Designing an antibody against a bacterial ABM domain-containing protein

Target sequence: MYAVFRETTYAPERPIQDAPEFVEFDRLHAGRPGYRGTVVTDVGDGRHLTMTLWATADDMHAAREALGPAIGKLLGPLMTAPSVLLGTGPVVVNDLLEAAAADGDIR

Starting antibody, heavy and light variable domains: VH: QVQLQESGPGLVAPSQSLSITCTVSGFSLTDYAVNWVRQPPGKGLEWLGMIFFNDVKLYNSALKSRLSISKDNSKSQVFLKMNSLHTDDTARYYCARSLQEELDYWGQGTTLTVSS VL: DIVLTQSPASLSASVGETVTITCRASGNINGALAWYQQKQGKSPQLLVYYASKLADGVPSRFSGSGSGTQYSLKINSLQPEDFGSYYCQHSRNFLITFGGGTKLEIK

Folding the sequences together gives this model.
């Protein structure tokens, strides 16, 4: 499993979770082979920290190439600055799935 | 096929302005950013700036006061303007596409000579 | 601003040798590093991104590695077409910065 961390700055006037363009991008993103989930955290002033999980690094790279046009078309109008790669690497601990299974929330 | 091609004046006198056009094909300027990079003779690469797909512009801070980047999405063209030219602005000027961070496709570059 | 220091500035090697070029960042860039090859008289071409992912069409004798502030490009079994200049690049904090370059020449 492989993780990608990014910072994206969106216009602060509207929560991105309510923007149709973001909702559509999220659906396209989740439809990619090897997708394992995304966490988007609003950290203020329109800045959002994003973690995306992939089954393999190759799945991540393929998704990045395939979604390039969609980033520009859907996310571009919402953004006030270019997205910044904060880091990427193999997942060494993932307790999120274990916590969900322990609570009986089966997906 | 993704292609970028620069065209510019070749030779310009000091204190004048540079105008270089990057014509792109095989992708839309509403989907990708375009960057400008220069290379003085025998030297390394220097990033000048970029225009993002939503018209956000970023510039090299050392050159920011002299640079202007713009585009025409319908003509598939990106424009670099640089004012107050010096002889040390002599370089090969490239445009290059970026998806996010890396410059995946480059033009052939166009040479600018600034000479009195 | 993060500065990239490449070493060596120039390197002579024979066809068939293995060489390593290094790029050191003045601050942690968390794998947000790319490598470019520039053959004499030509434009640069992307070799590696995300520190270790080969761009499409790049021969497997190239490999990138590193994390934090220390990164390397390794070329196994040099071929005649591998001679030229090599540049590292990061884009942390929205600005693109190149290393000073490494010229790889035939011994």

The site spans target helical residues between D58 and G76, a loop from M79 to S83, and strand residues R6 and V84 to T88. At the start, the heavy-chain CDR-H2 loop lies against the target's 79–83 loop and the helix before it, while CDR-H3 reaches the target's R6 and R64. The light chain meets the strand around L85 and the helix around H61.

All structures and outcomes here are computed, and none has been measured. Residues are numbered sequentially along each chain, not by an antibody numbering scheme. Each candidate is built from and compared with the reference, the best design so far.

What does heavy-chain F53L + light-chain F94I do? Predicted binding is about the same. Heavy-chain F53 spreads over the target's I71, G72, G76 and M79, whereas leucine reaches only G72. At light-chain 94, isoleucine keeps the target's P82 and V84 but loses A81. Heavy-chain L99 picks up the target's I71, which may offset some of the lost contact. The starting design remains the reference.

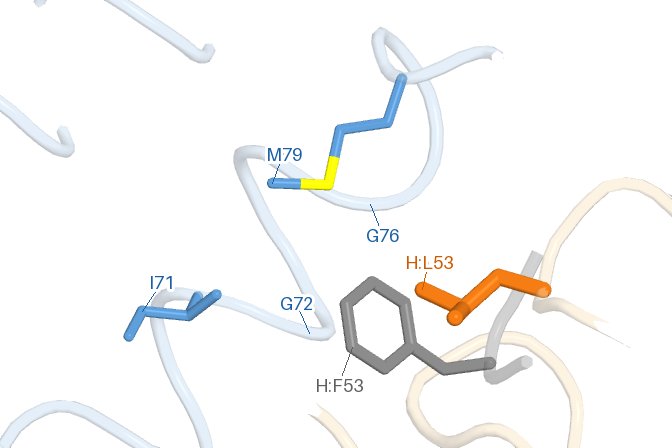
Heavy-chain F53L near target I71, G72, G76 and M79, with the old side chain gray, the new one orange and target residues blue, as in the other close-ups. Here and below, any dashes link polar atoms that lie close in one sampled model; a bond that most other predictions lack is treated as absent in the text.

How does heavy-chain F53V + heavy-chain E102W fare? It is strongly disfavored by the calculation and is dropped. The model cannot place this candidate reliably, so only the old contacts offer clues. Valine is probably too short to cover the helix as F53 does, and tryptophan cannot replace the salt bridge from E102 to the target's R64. Either change, or both, could be responsible.

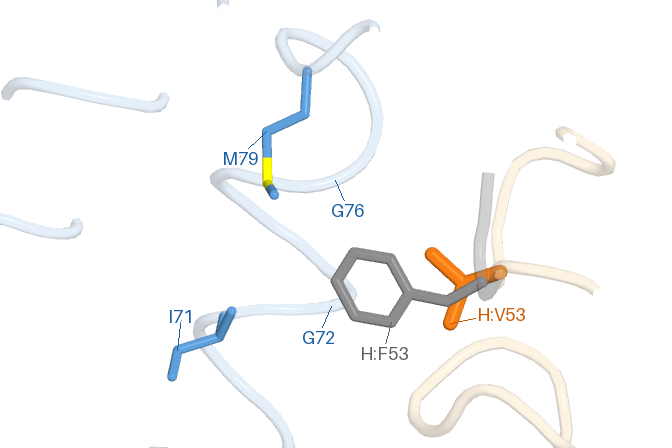
Heavy-chain F53V laid onto the reference's pose, with target I71, G72, G76 and M79.

What about heavy-chain F52L + light-chain D56N? The modelled interaction hardly shifts, and the reference stays. Leucine keeps F52's contact with the target's P82 but gives up M79, and neighboring heavy-chain F53 loses the target's I71. Asparagine removes a negative charge near the target's E65 without forming a lasting contact. The effects may be small, or they may cancel.

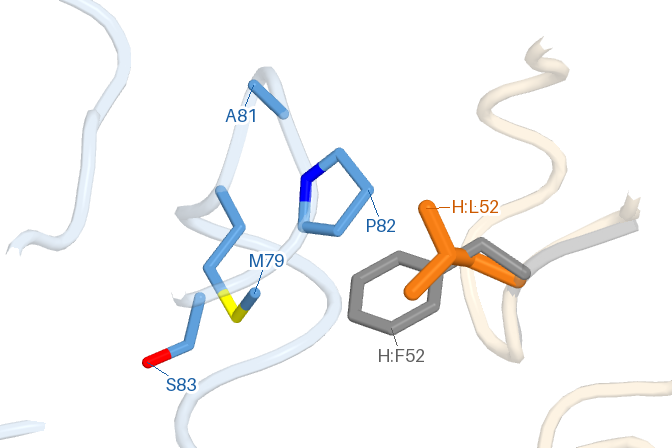
Heavy-chain F52L with target M79, A81, P82 and S83.

What happens with light-chain F94Y? The calculation shows no real preference, so phenylalanine stays. Tyrosine rests on the same target residues, A81, P82 and V84. Its added hydroxyl seems to be accommodated without finding a partner.

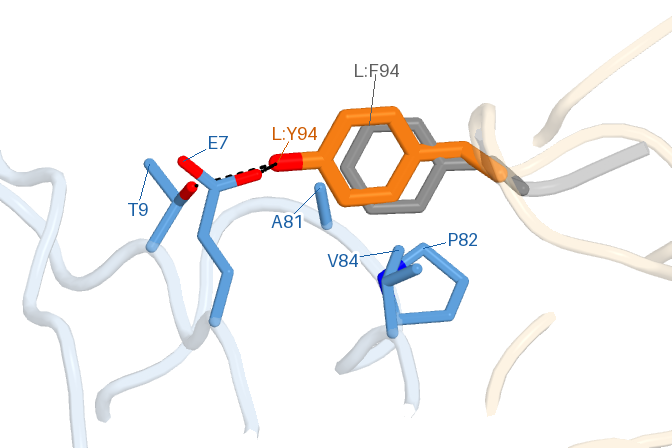
Light-chain F94Y with target E7, T9, A81, P82 and V84.

What is the effect of heavy-chain V56I? Predicted binding is essentially unchanged. The extra carbon extends contact from the target's T80 to A81. Meanwhile, heavy-chain Q100 stops packing against the target's R6, and heavy-chain E101 loses its hydrogen bond to the L85 backbone, perhaps cancelling the benefit. The change is not kept.

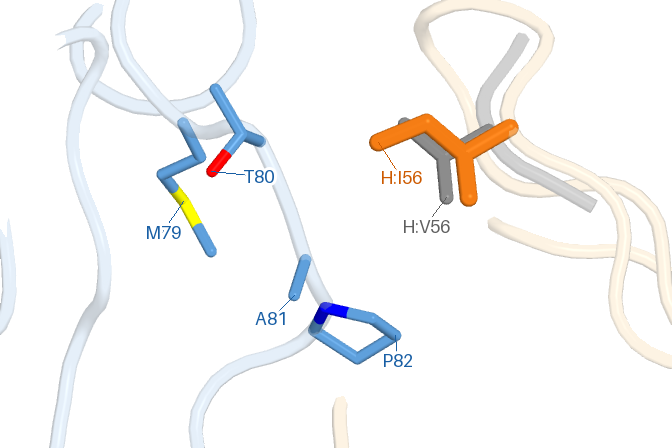
Heavy-chain V56I with target M79, T80, A81 and P82.

How does heavy-chain Y32G compare? It is a predicted loss, and tyrosine stays. Y32 only grazes the target's P69, yet with glycine there the model finds no dependable binding arrangement. So light a contact hardly explains this. The ring may support the surrounding antibody loops, and glycine may also loosen the backbone.

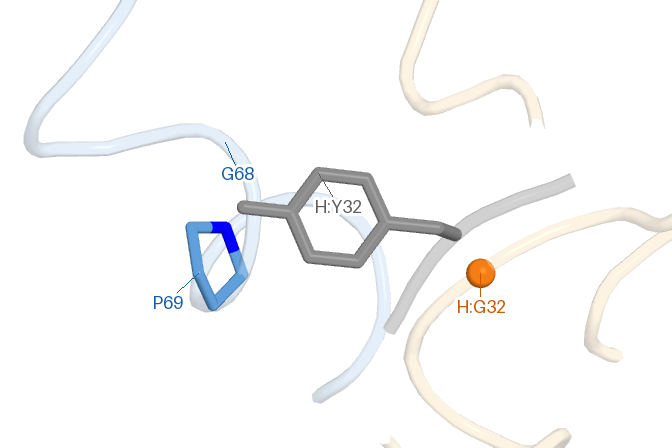
Heavy-chain Y32G with target G68 and P69.

And heavy-chain V56H? This change is expected to hurt badly and is discarded. Valine sits against the target's T80, while the histidine candidate has no trustworthy placement. Since valine and isoleucine both fit, the spot probably suits a branched, nonpolar side chain better than a polar ring.

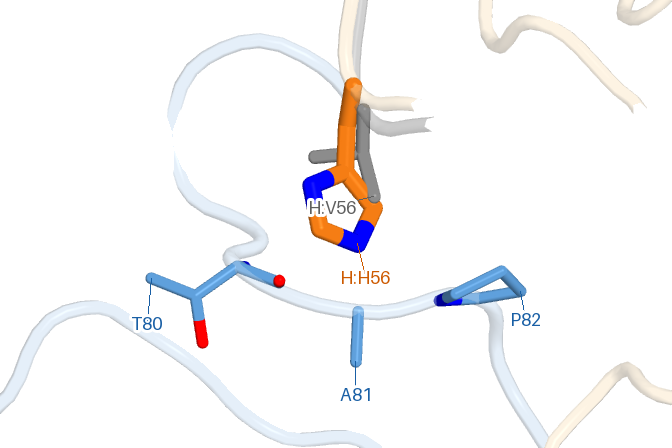
Heavy-chain V56H laid onto the reference's pose, with target T80, A81 and P82.

What comes of heavy-chain L99N + light-chain N30G? The modelled interaction gets stronger, and this candidate becomes the reference. Like leucine, heavy-chain N99 lies against the target's G68, but it also hydrogen-bonds to that residue's backbone. Light-chain N30's bond to the target's L86 backbone gives way to a backbone-to-backbone bond between G30 and the target's T88. Heavy-chain Q100 loses contacts with the target's R6 and R64. Exposed backbone offers useful polar partners, which may explain the gain, but neither change can be credited alone.

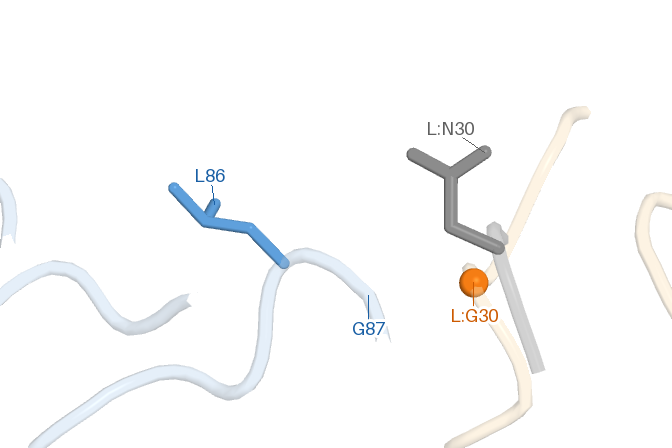
Light-chain N30G with target L86 and G87.

What does heavy-chain V56I do in this background? It gives a predicted gain and is carried forward. Isoleucine again reaches the target's A81 as well as T80, while heavy-chain F52 loses the target's M79. The CDR-H3 losses seen earlier do not accompany it this time, which may let the added packing count. The same change can be worth different amounts in different backgrounds.

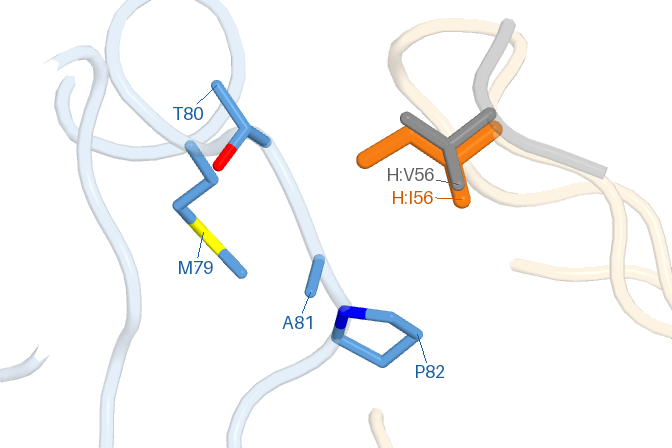
Heavy-chain V56I with target M79, T80, A81 and P82.

How does heavy-chain F52V fare? Predicted binding holds about level, and the reference is unchanged. By now F52 packs only against the target's P82, and valine does so too. A smaller nonpolar side chain appears sufficient for this proline.

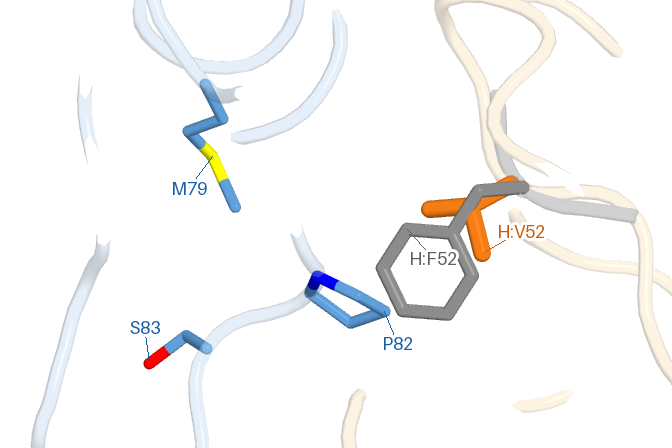
Heavy-chain F52V with target M79, P82 and S83.

What about heavy-chain F52L + heavy-chain E101D? The pair is favored by the calculation, and both changes enter the reference. Leucine preserves the contact with the target's P82, and aspartate preserves glutamate's salt bridges to the target's R6 and R64. With the partners unchanged, the contacts neither explain the gain nor show which change supplies it.

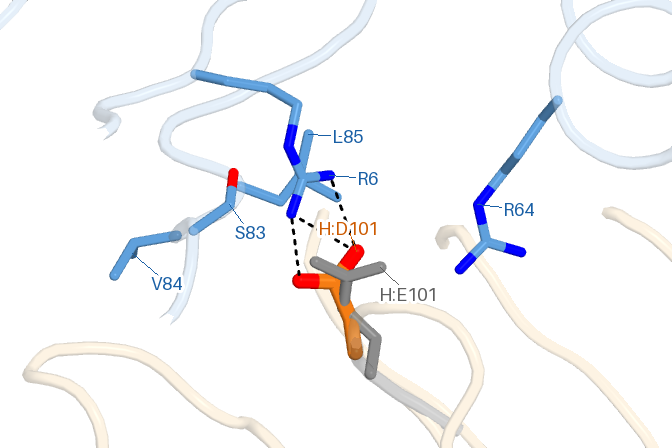
Heavy-chain E101D with target R6, R64, S83, V84 and L85.

What happens with the reversal, heavy-chain D101E? Predicted binding is weaker, so aspartate stays. Glutamate still pairs with the target's R6 and R64, but light-chain Y50 loses its hydrogen bond to R6. This candidate isolates position 101 and shows that the calculation prefers aspartate in this background. The shorter acid may hold R6 where the tyrosine can also reach it.

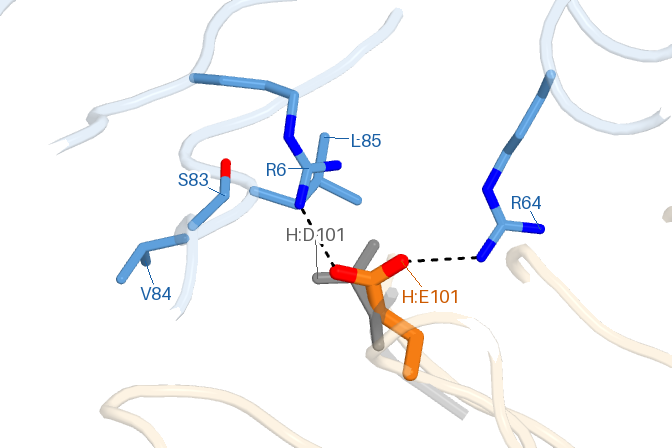
Heavy-chain D101E with target R6, R64, S83, V84 and L85.

What is the effect of light-chain L95P? It is expected to help and joins the reference. Neither leucine nor proline makes lasting contact with the target. Heavy-chain F53 regains the target's I71, while light-chain F94 loses A81. Proline restricts the backbone and may settle CDR-L3 into a useful shape, though the contacts cannot establish this.

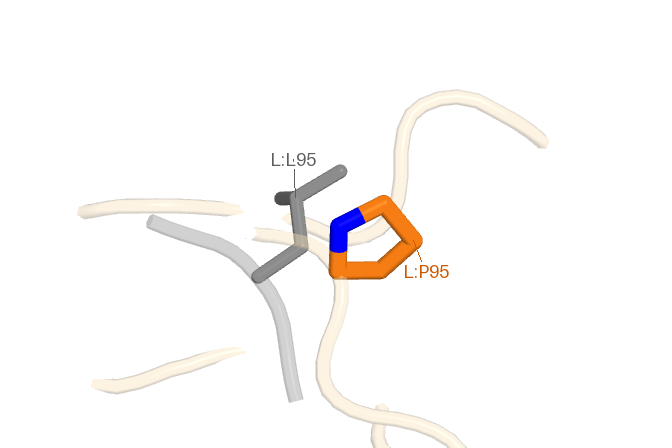
Light-chain L95P, with no target residue close enough to be drawn.

How does light-chain D56N do on its own? There is no appreciable predicted difference, and it is not kept. Aspartate sits near the like-charged target E65, and asparagine replaces that pairing with a hydrogen bond. This looks attractive, but such an interaction may be worth little if water can readily reach it.

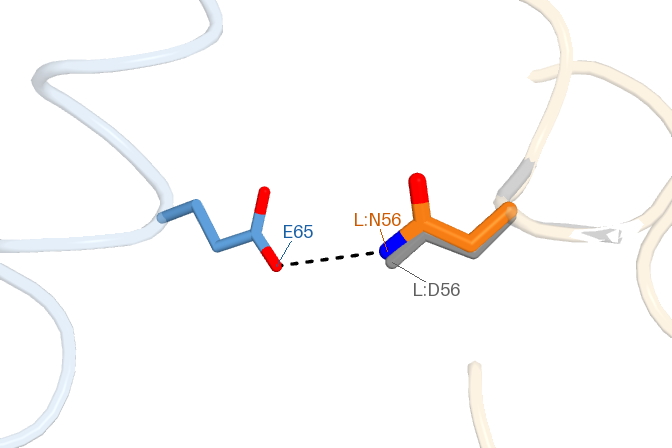
Light-chain D56N with target E65.

What about light-chain F94I on its own? The result is a large predicted loss, so phenylalanine stays. F94 rests on the target's P82 and V84, whereas isoleucine keeps no stable contact, and heavy-chain F53 loses the target's I71. Isoleucine was tolerated earlier alongside heavy-chain F53L, so its cost depends on context. Perhaps the loop, now containing P95, can no longer bring a shorter side chain to the surface.

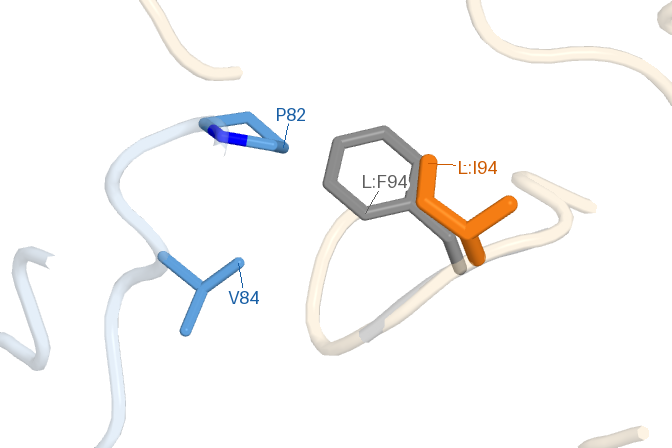
Light-chain F94I with target P82 and V84.

The best design overall carries heavy-chain F52L + V56I + L99N + E101D and light-chain N30G + L95P. Its predicted binding is far stronger than the starting antibody's, and its interface is modelled with confidence.

Its sequence is: VH: QVQLQESGPGLVAPSQSLSITCTVSGFSLTDYAVNWVRQPPGKGLEWLGMILFNDIKLYNSALKSRLSISKDNSKSQVFLKMNSLHTDDTARYYCARSNQDELDYWGQGTTLTVSS VL: DIVLTQSPASLSASVGETVTITCRASGNIGGALAWYQQKQGKSPQLLVYYASKLADGVPSRFSGSGSGTQYSLKINSLQPEDFGSYYCQHSRNFPITFGGGTKLEIK

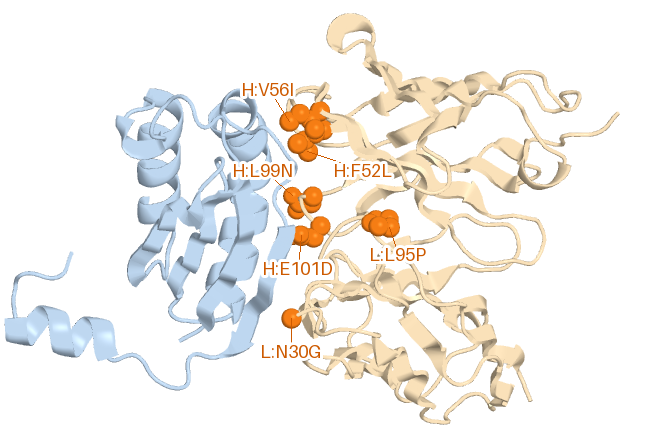
The whole final complex, with the target pale blue, the antibody pale orange and side chains that differ from the start as orange spheres.

For this target, the predictions favor acidic side chains facing R6 and R64: aspartate at heavy-chain 101 and a retained glutamate at heavy-chain 102. Light-chain Y50 bonds to the same arginines, and light-chain K53 pairs with the target's D58, though neither position was varied.

Along the target's helix and loop, they favor nonpolar cover. The best design keeps phenylalanine at heavy-chain 53 over I71 to M79, isoleucine at heavy-chain 56 against T80, and an aromatic ring at light-chain 94 over P82 and V84. Heavy-chain 52 tolerates several nonpolar sizes. Heavy-chain N99 and light-chain G30 are favored as a pair, and light-chain P95 appears to help indirectly.

The predictions argue against histidine at heavy-chain 56, glycine at heavy-chain 32, heavy-chain F53V + E102W, and isoleucine at light-chain 94 in the final background. Neutralizing light-chain D56 brings no clear predicted benefit.